# Minibinder variants against a Bacteroidota calcium-binding protein

The target is a calcium-binding protein from unclassified Bacteroidota, or possibly one domain of it.

Target sequence: MTKSKKEEIQHRIDYEIIVDAYGDHEVKMGWYYYMEEKLNFPFTATVEIEKRNGGKEMKKVEVLKMTGDEAFGEDMRVGVAFGEYIFEVPLLSLKNIEADEGTLEAMGDWRYWKGDIEFD

Starting binder sequence: NKYEEEFKEYTERFYSRIYNFIKEKEEEIKKSKSKKNIEKLKEEIEKFIIKQFKKRKYYKILLGKLAKKEEQ

The two are predicted to dock like this:
Amino acid sequence: MTKSKKEEIQHRIDYEIIVDAYGDHEVKMGWYYYMEEKLNFPFTATVEIEKRNGGKEMKKVEVLKMTGDEAFGEDMRVGVAFGEYIFEVPLLSLKNIEADEGTLEAMGDWRYWKGDIEFD
Amino acid sequence: NKYEEEFKEYTERFYSRIYNFIKEKEEEIKKSKSKKNIEKLKEEIEKFIIKQFKKRKYYKILLGKLAKKEEQ
């Protein structure tokens, strides 16, 4: 992540996402609102699935919606399609995201906020 | 409980924030001679209010869940 990119993300956090937030709970509220407004569903991503034998497999999935109201500010979660089922996974667990610019920007902002700055 | 008091304090700031924003935009409207600019300012007020109420909804949900967790 470049220095200019980091400064851009930090500015967006301070002046758009958590602006006027009073305490940790309002910060979490700000992030939930921002992510729900910015993520354009559906989009494609890759998730790691644990097989029965303990092995791991990377699976390309369709990401359908935000889920898990329990995830406010702790672990933002999304619903992904796997066959006829919808699984709930952490937003940060998504890899190789194929989405529009606004969605990628919001994902980058969230990863930066959570300290996950090594993403491709 | 403490979450009810926190929400009450938030609600006071919530209404104050909306009131101040509307007043600022109304002053800009009074100074404007452009119909297009006035329409834009009114649209900004509407969007701001919608945003604030949606965020309030999320905040209420968050505090409600925290209160339930602590009453176990």

Every structure and binding outcome described here is a computational prediction, not a measurement.

## Beside the target's Glu70 loop

The variant p.Lys65Ser outperforms the starting design in silico. Lys65, in binder helix 2, packs against target Asp69 and forms a salt bridge with it, while serine lies against target Glu70 instead. An exposed salt bridge can be worth little once a long side chain has been immobilized and stripped of water, which may be why giving it up pays. Ser65 is carried forward.

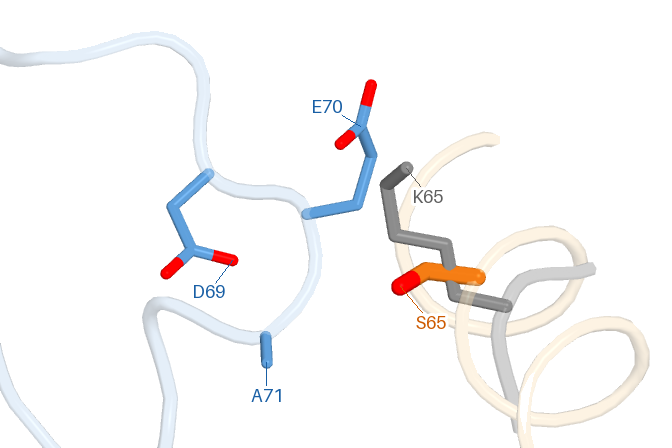
Close-up of p.Lys65Ser, with the old side chain in gray, the new one in orange, and target Asp69, Glu70 and Ala71 in blue. In every panel, a dashed line is a polar contact in that particular model; a bond that most other predictions lack is treated as absent in the text.

## Binder helix 1

With p.Arg13Ile, predicted binding is sharply reduced relative to the best design so far. Arg13 rests on target Tyr22 and pairs with target Glu26, whereas the isoleucine variant yields no reliable complex. A short, uncharged side chain presumably cannot serve both the ring and the carboxylate.

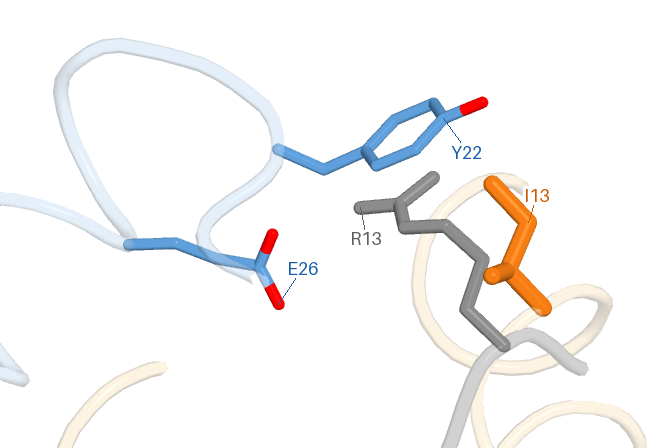
Position 13 in p.Arg13Ile, with target Tyr22 and Glu26.

The replacement p.Tyr3Lys underperforms by a wide margin in silico. Tyr3 has no consistent contact with the target, yet with lysine here the binder cannot be placed with confidence. The contacts do not explain this result.

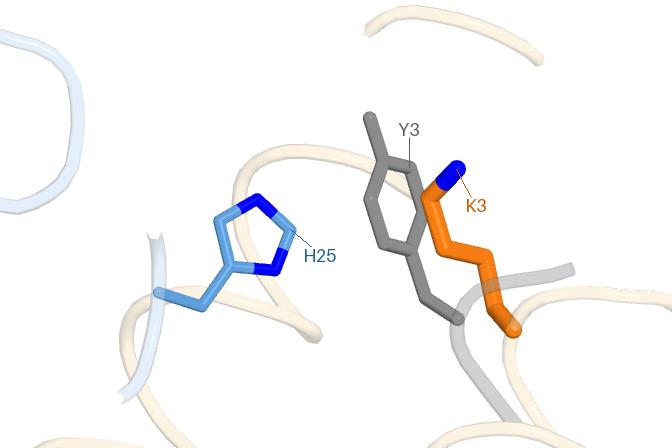
The p.Tyr3Lys replacement, shown with target His25.

## Facing target His25, Met29 and Tyr33

Predicted binding is greatly reduced by p.Lys55Tyr. Lys55, in helix 2, lies against target Met29 and Tyr33, a reminder that lysine's carbon chain can act as a packing surface. With tyrosine, no dependable binding mode emerges, perhaps because a rigid ring does not fit where the slender chain does.

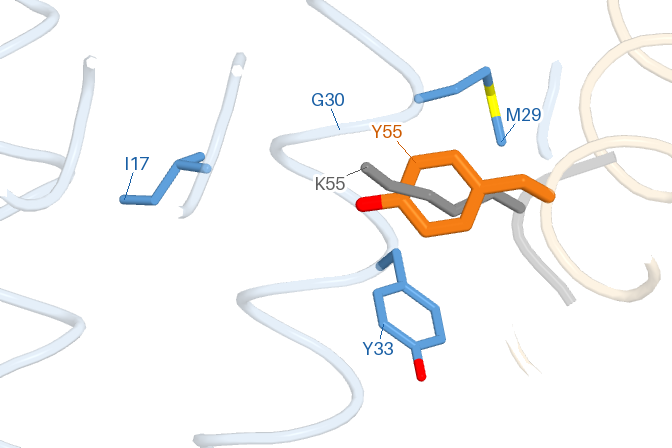
Close-up of p.Lys55Tyr among target Ile17, Met29, Gly30 and Tyr33.

For p.Leu62Met, predicted binding is essentially unchanged. Both side chains pack against target His25 and Phe72 from helix 2, so two nonpolar residues of similar size appear interchangeable here. Leu62 stays.

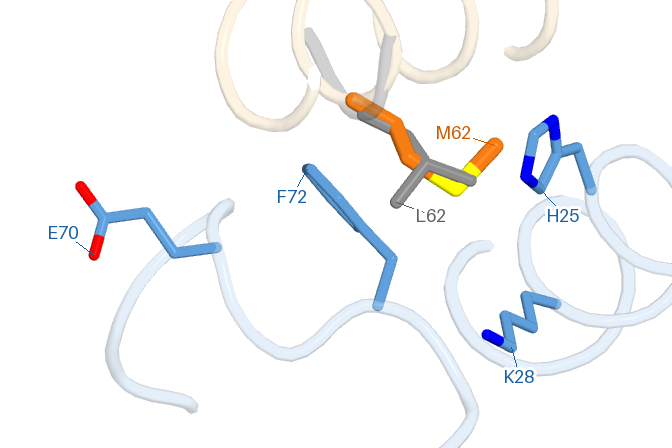
Position 62 in p.Leu62Met, with target His25, Lys28, Glu70 and Phe72.

The variant p.Asn1Ser/p.Lys42Leu/p.Tyr59Met far outperforms the best design so far in silico. Position 1, at the binder's N-terminus, and position 42, in helix 2, make no lasting target contact before or after. Met59 keeps the partners of Tyr59, namely target His25, Glu26 and Met29, and binder Ile61 now reaches target Asp69.

Flexible methionine may settle against these target residues more easily than tyrosine, and leucine may stabilize the binder's helix. No variant separates the three replacements, however, so none can be credited individually. All three are carried forward.

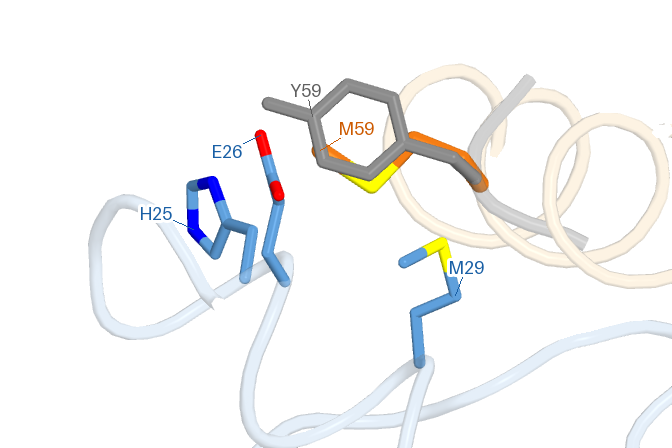
The p.Tyr59Met replacement, with target His25, Glu26 and Met29.

## Charged positions on both helices

Predicted binding stays about level with p.Lys8Glu. Neither side chain engages the target from this part of helix 1, which probably explains why a charge reversal is tolerated. The contact between binder Ile61 and target Asp69 disappears at no evident cost. Lys8 is retained.

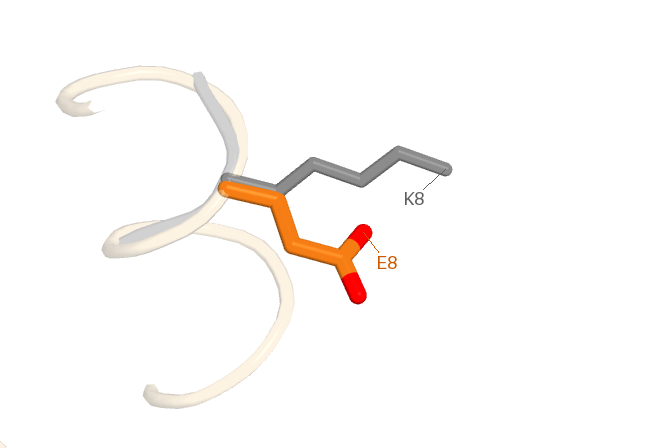
Close-up of p.Lys8Glu, with no target residue near enough to be drawn.

The replacement p.Lys54Arg underperforms in silico. Lys54, in helix 2, packs on target Tyr33 and forms a salt bridge with target Glu37. Arginine keeps both interactions and adds a bridge to target Glu36, so the contacts alone do not account for the decline. An extra ion pair is no guarantee of a better design.

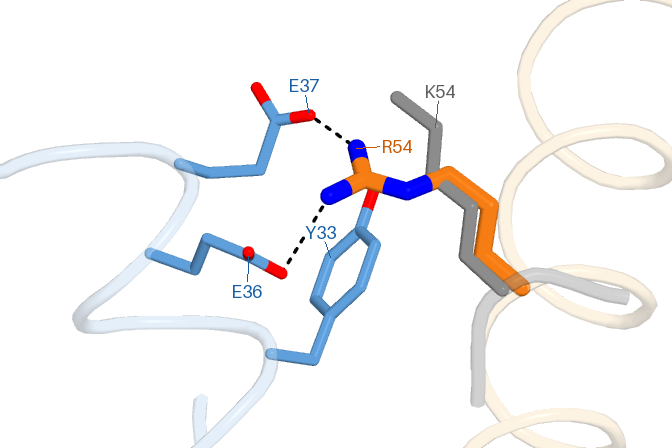
The p.Lys54Arg replacement beside target Tyr33, Glu36 and Glu37.

With p.Arg13Phe, predicted binding falls steeply. Phenylalanine might seem a natural partner for target Tyr22, but it holds no stable contact with the target, losing both the Tyr22 packing and the Glu26 salt bridge. Together with the isoleucine result, this suggests that position 13 needs arginine's reach and charge, for which hydrophobic bulk is no substitute.

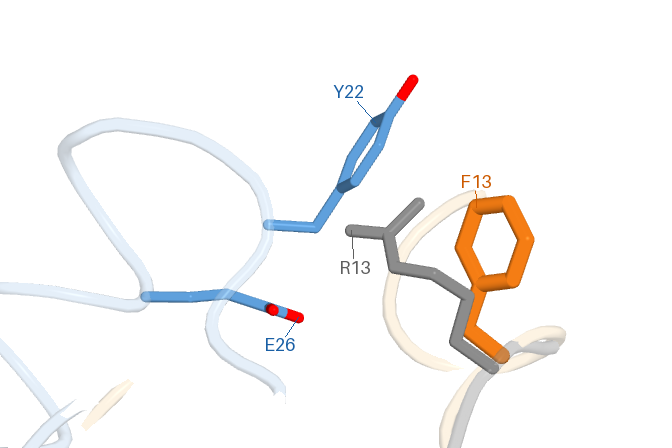
Position 13 in p.Arg13Phe, with target Tyr22 and Glu26.

## Helix 2, from target Tyr33 to the Glu70 loop

The variant p.Ser65Val leaves predicted binding about the same. Ser65 only grazes target Glu70 in the best design so far, while valine packs against target Asp69. Elsewhere, binder Tyr58 gains contact with target Phe72, and binder Arg17 loses its hydrogen bond to the backbone of target Asp20 and its salt bridge with target Glu26. Position 65 seems to accept a small, uncharged residue whether polar or not, and serine stays.

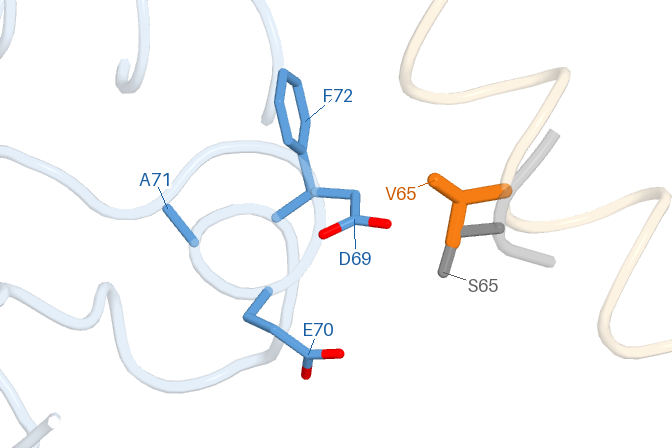
Close-up of p.Ser65Val along target Asp69, Glu70, Ala71 and Phe72.

Predicted binding is much reduced for p.Tyr3Ala/p.Lys54Arg/p.Leu62Ala. Beforehand, Tyr3 brushes target His25, Lys54 engages target Tyr33 and Glu37, and Leu62 packs against target His25 and Lys28. Afterwards, no trustworthy arrangement of the complex is found. The alanines remove much side-chain surface, and p.Lys54Arg is already unfavorable alone, but the size of the drop cannot be assigned to any one replacement.

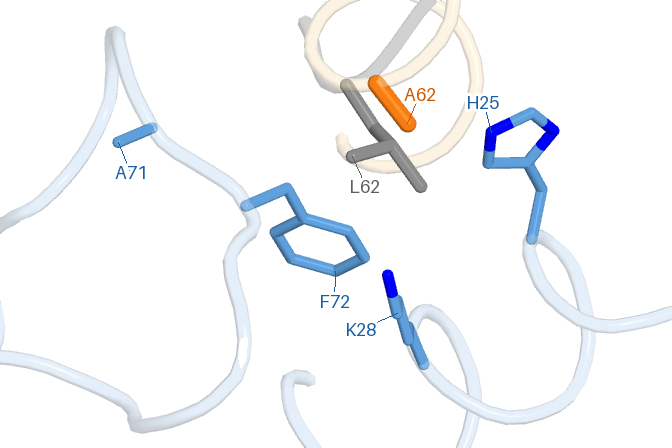
The p.Leu62Ala replacement, with target His25, Lys28, Ala71 and Phe72.

In silico, p.Tyr58Glu badly underperforms the best design so far. Tyr58 packs against target Tyr32, while glutamate abandons that ring and lies against target Glu70, bringing like charges together. Repulsion and lost nonpolar packing are the likely causes. Helix 1 is affected too: binder Glu6 no longer packs on target His25, and binder Arg17 loses its links to the target's Asp20 backbone and Glu26.

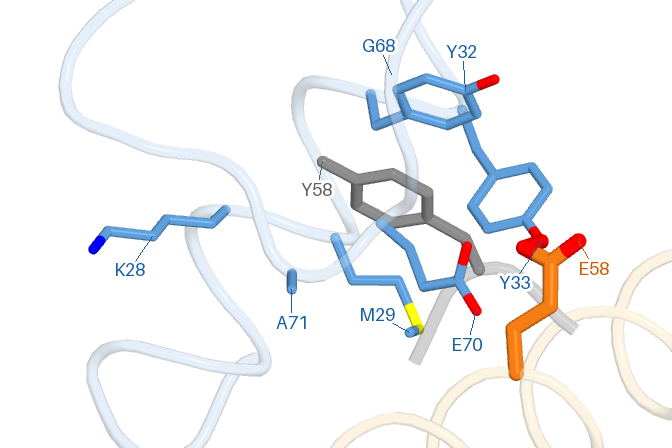
Position 58 in p.Tyr58Glu, with target residues including Met29, Tyr32, Tyr33 and Glu70.

Predicted binding is improved by p.Tyr58Ile. Where tyrosine rests on target Tyr32, isoleucine also reaches target Met29, Tyr33 and Glu70. Binder Ile61 shifts from target Asp69 to Glu70, and binder Leu62 meets Glu70 as well. A compact, nonpolar side chain plausibly lets helix 2 nestle between the target's helix and loop, without the repulsion that glutamate brings.

Binder Arg17 again loses its links to the Asp20 backbone and Glu26. Since that loss accompanies better, level and worse outcomes, those links are unlikely to be decisive. Ile58 is carried forward.

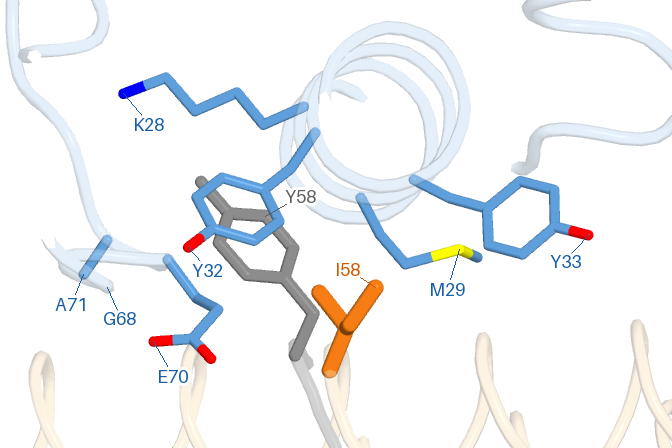
Position 58 in p.Tyr58Ile, with target residues including Met29, Tyr32, Tyr33 and Glu70.

The replacement p.Lys51Arg makes no appreciable difference to predicted binding. Either side chain lies against target Tyr33, so a long, basic residue of either kind appears adequate here, unlike at position 54. Lys51 is kept.

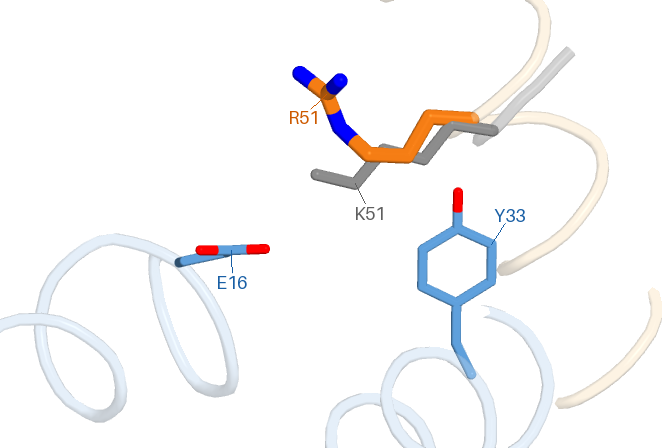
Close-up of p.Lys51Arg with target Glu16 and Tyr33.

With p.Leu62Val, the design underperforms in silico. In the best design so far, Leu62 fits among target His25, Lys28, Met29, Glu70 and Ala71, whereas valine touches only target Phe72. Given that methionine is tolerated in an earlier design, valine is probably too short to span this site.

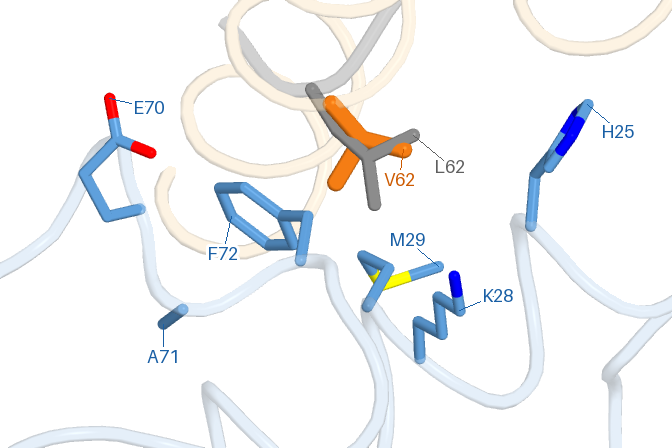
The p.Leu62Val replacement among target His25, Lys28, Met29, Glu70, Ala71 and Phe72.

Predicted binding drops sharply with p.Lys55Ile. Isoleucine keeps lysine's contact with target Tyr33 but loses target Met29. Packing also disappears between binder Tyr10 and Met29, binder Ile58 and Tyr33, and binder Ile61 and target Glu70. Binder Arg17 regains its interactions with target Asp20 and Glu26, which does not compensate. As tyrosine also fares poorly, position 55 may need a flexible, unbranched chain, a positive charge, or both.

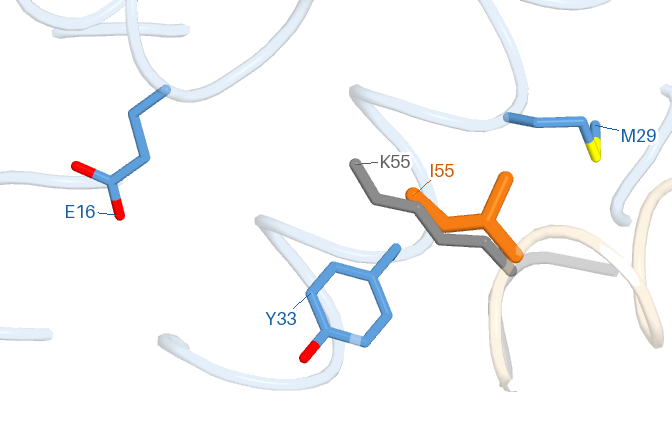
Position 55 in p.Lys55Ile, with target Glu16, Met29 and Tyr33.

## The resulting interface

The best design overall carries p.Asn1Ser/p.Lys42Leu/p.Tyr58Ile/p.Tyr59Met/p.Lys65Ser. It far outperforms the starting design in silico, and its interface is predicted with confidence.

Final binder sequence: SKYEEEFKEYTERFYSRIYNFIKEKEEEIKKSKSKKNIEKLLEEIEKFIIKQFKKRKIMKILLGSLAKKEEQ

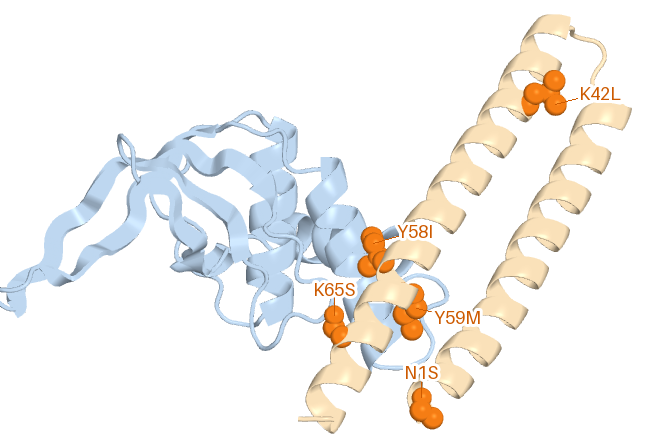
The whole final complex, with the target in pale blue, the binder in pale orange, and side chains that differ from the start as orange spheres.

## What the predictions favor for this target

The predictions favor nonpolar side chains from binder helix 2 along the target surface running from His25 through Met29 to Tyr32 and Tyr33. Position 58 does best with compact isoleucine, and position 62 with a residue the length of leucine or methionine. Met59 belongs to this patch, though its own contribution is untested. Binder Leu63 and Leu66 cover target His25, and binder Ile61 meets target Glu70.

Around that patch, the predictions favor long, basic side chains that also pack. Binder Arg13 serves target Tyr22 and Glu26, Lys54 serves target Tyr33 and Glu37, and Lys55 lies across target Met29 and Tyr33. Position 51 takes lysine or arginine, while position 65 prefers a small, uncharged residue. The modelled interface also includes binder Glu6 hydrogen-bonded to target His25, Tyr10 against target Glu26 and Met29, and Arg17 paired with target Asp20, none of which is varied.

The changes to avoid, according to the predictions, are an acidic residue at binder position 58 beside target Glu70, a shorter side chain at 62, branched or aromatic hydrophobic residues at 13 or 55, and arginine at 54. Binder Tyr3 is also best left in place, although its contacts do not show why.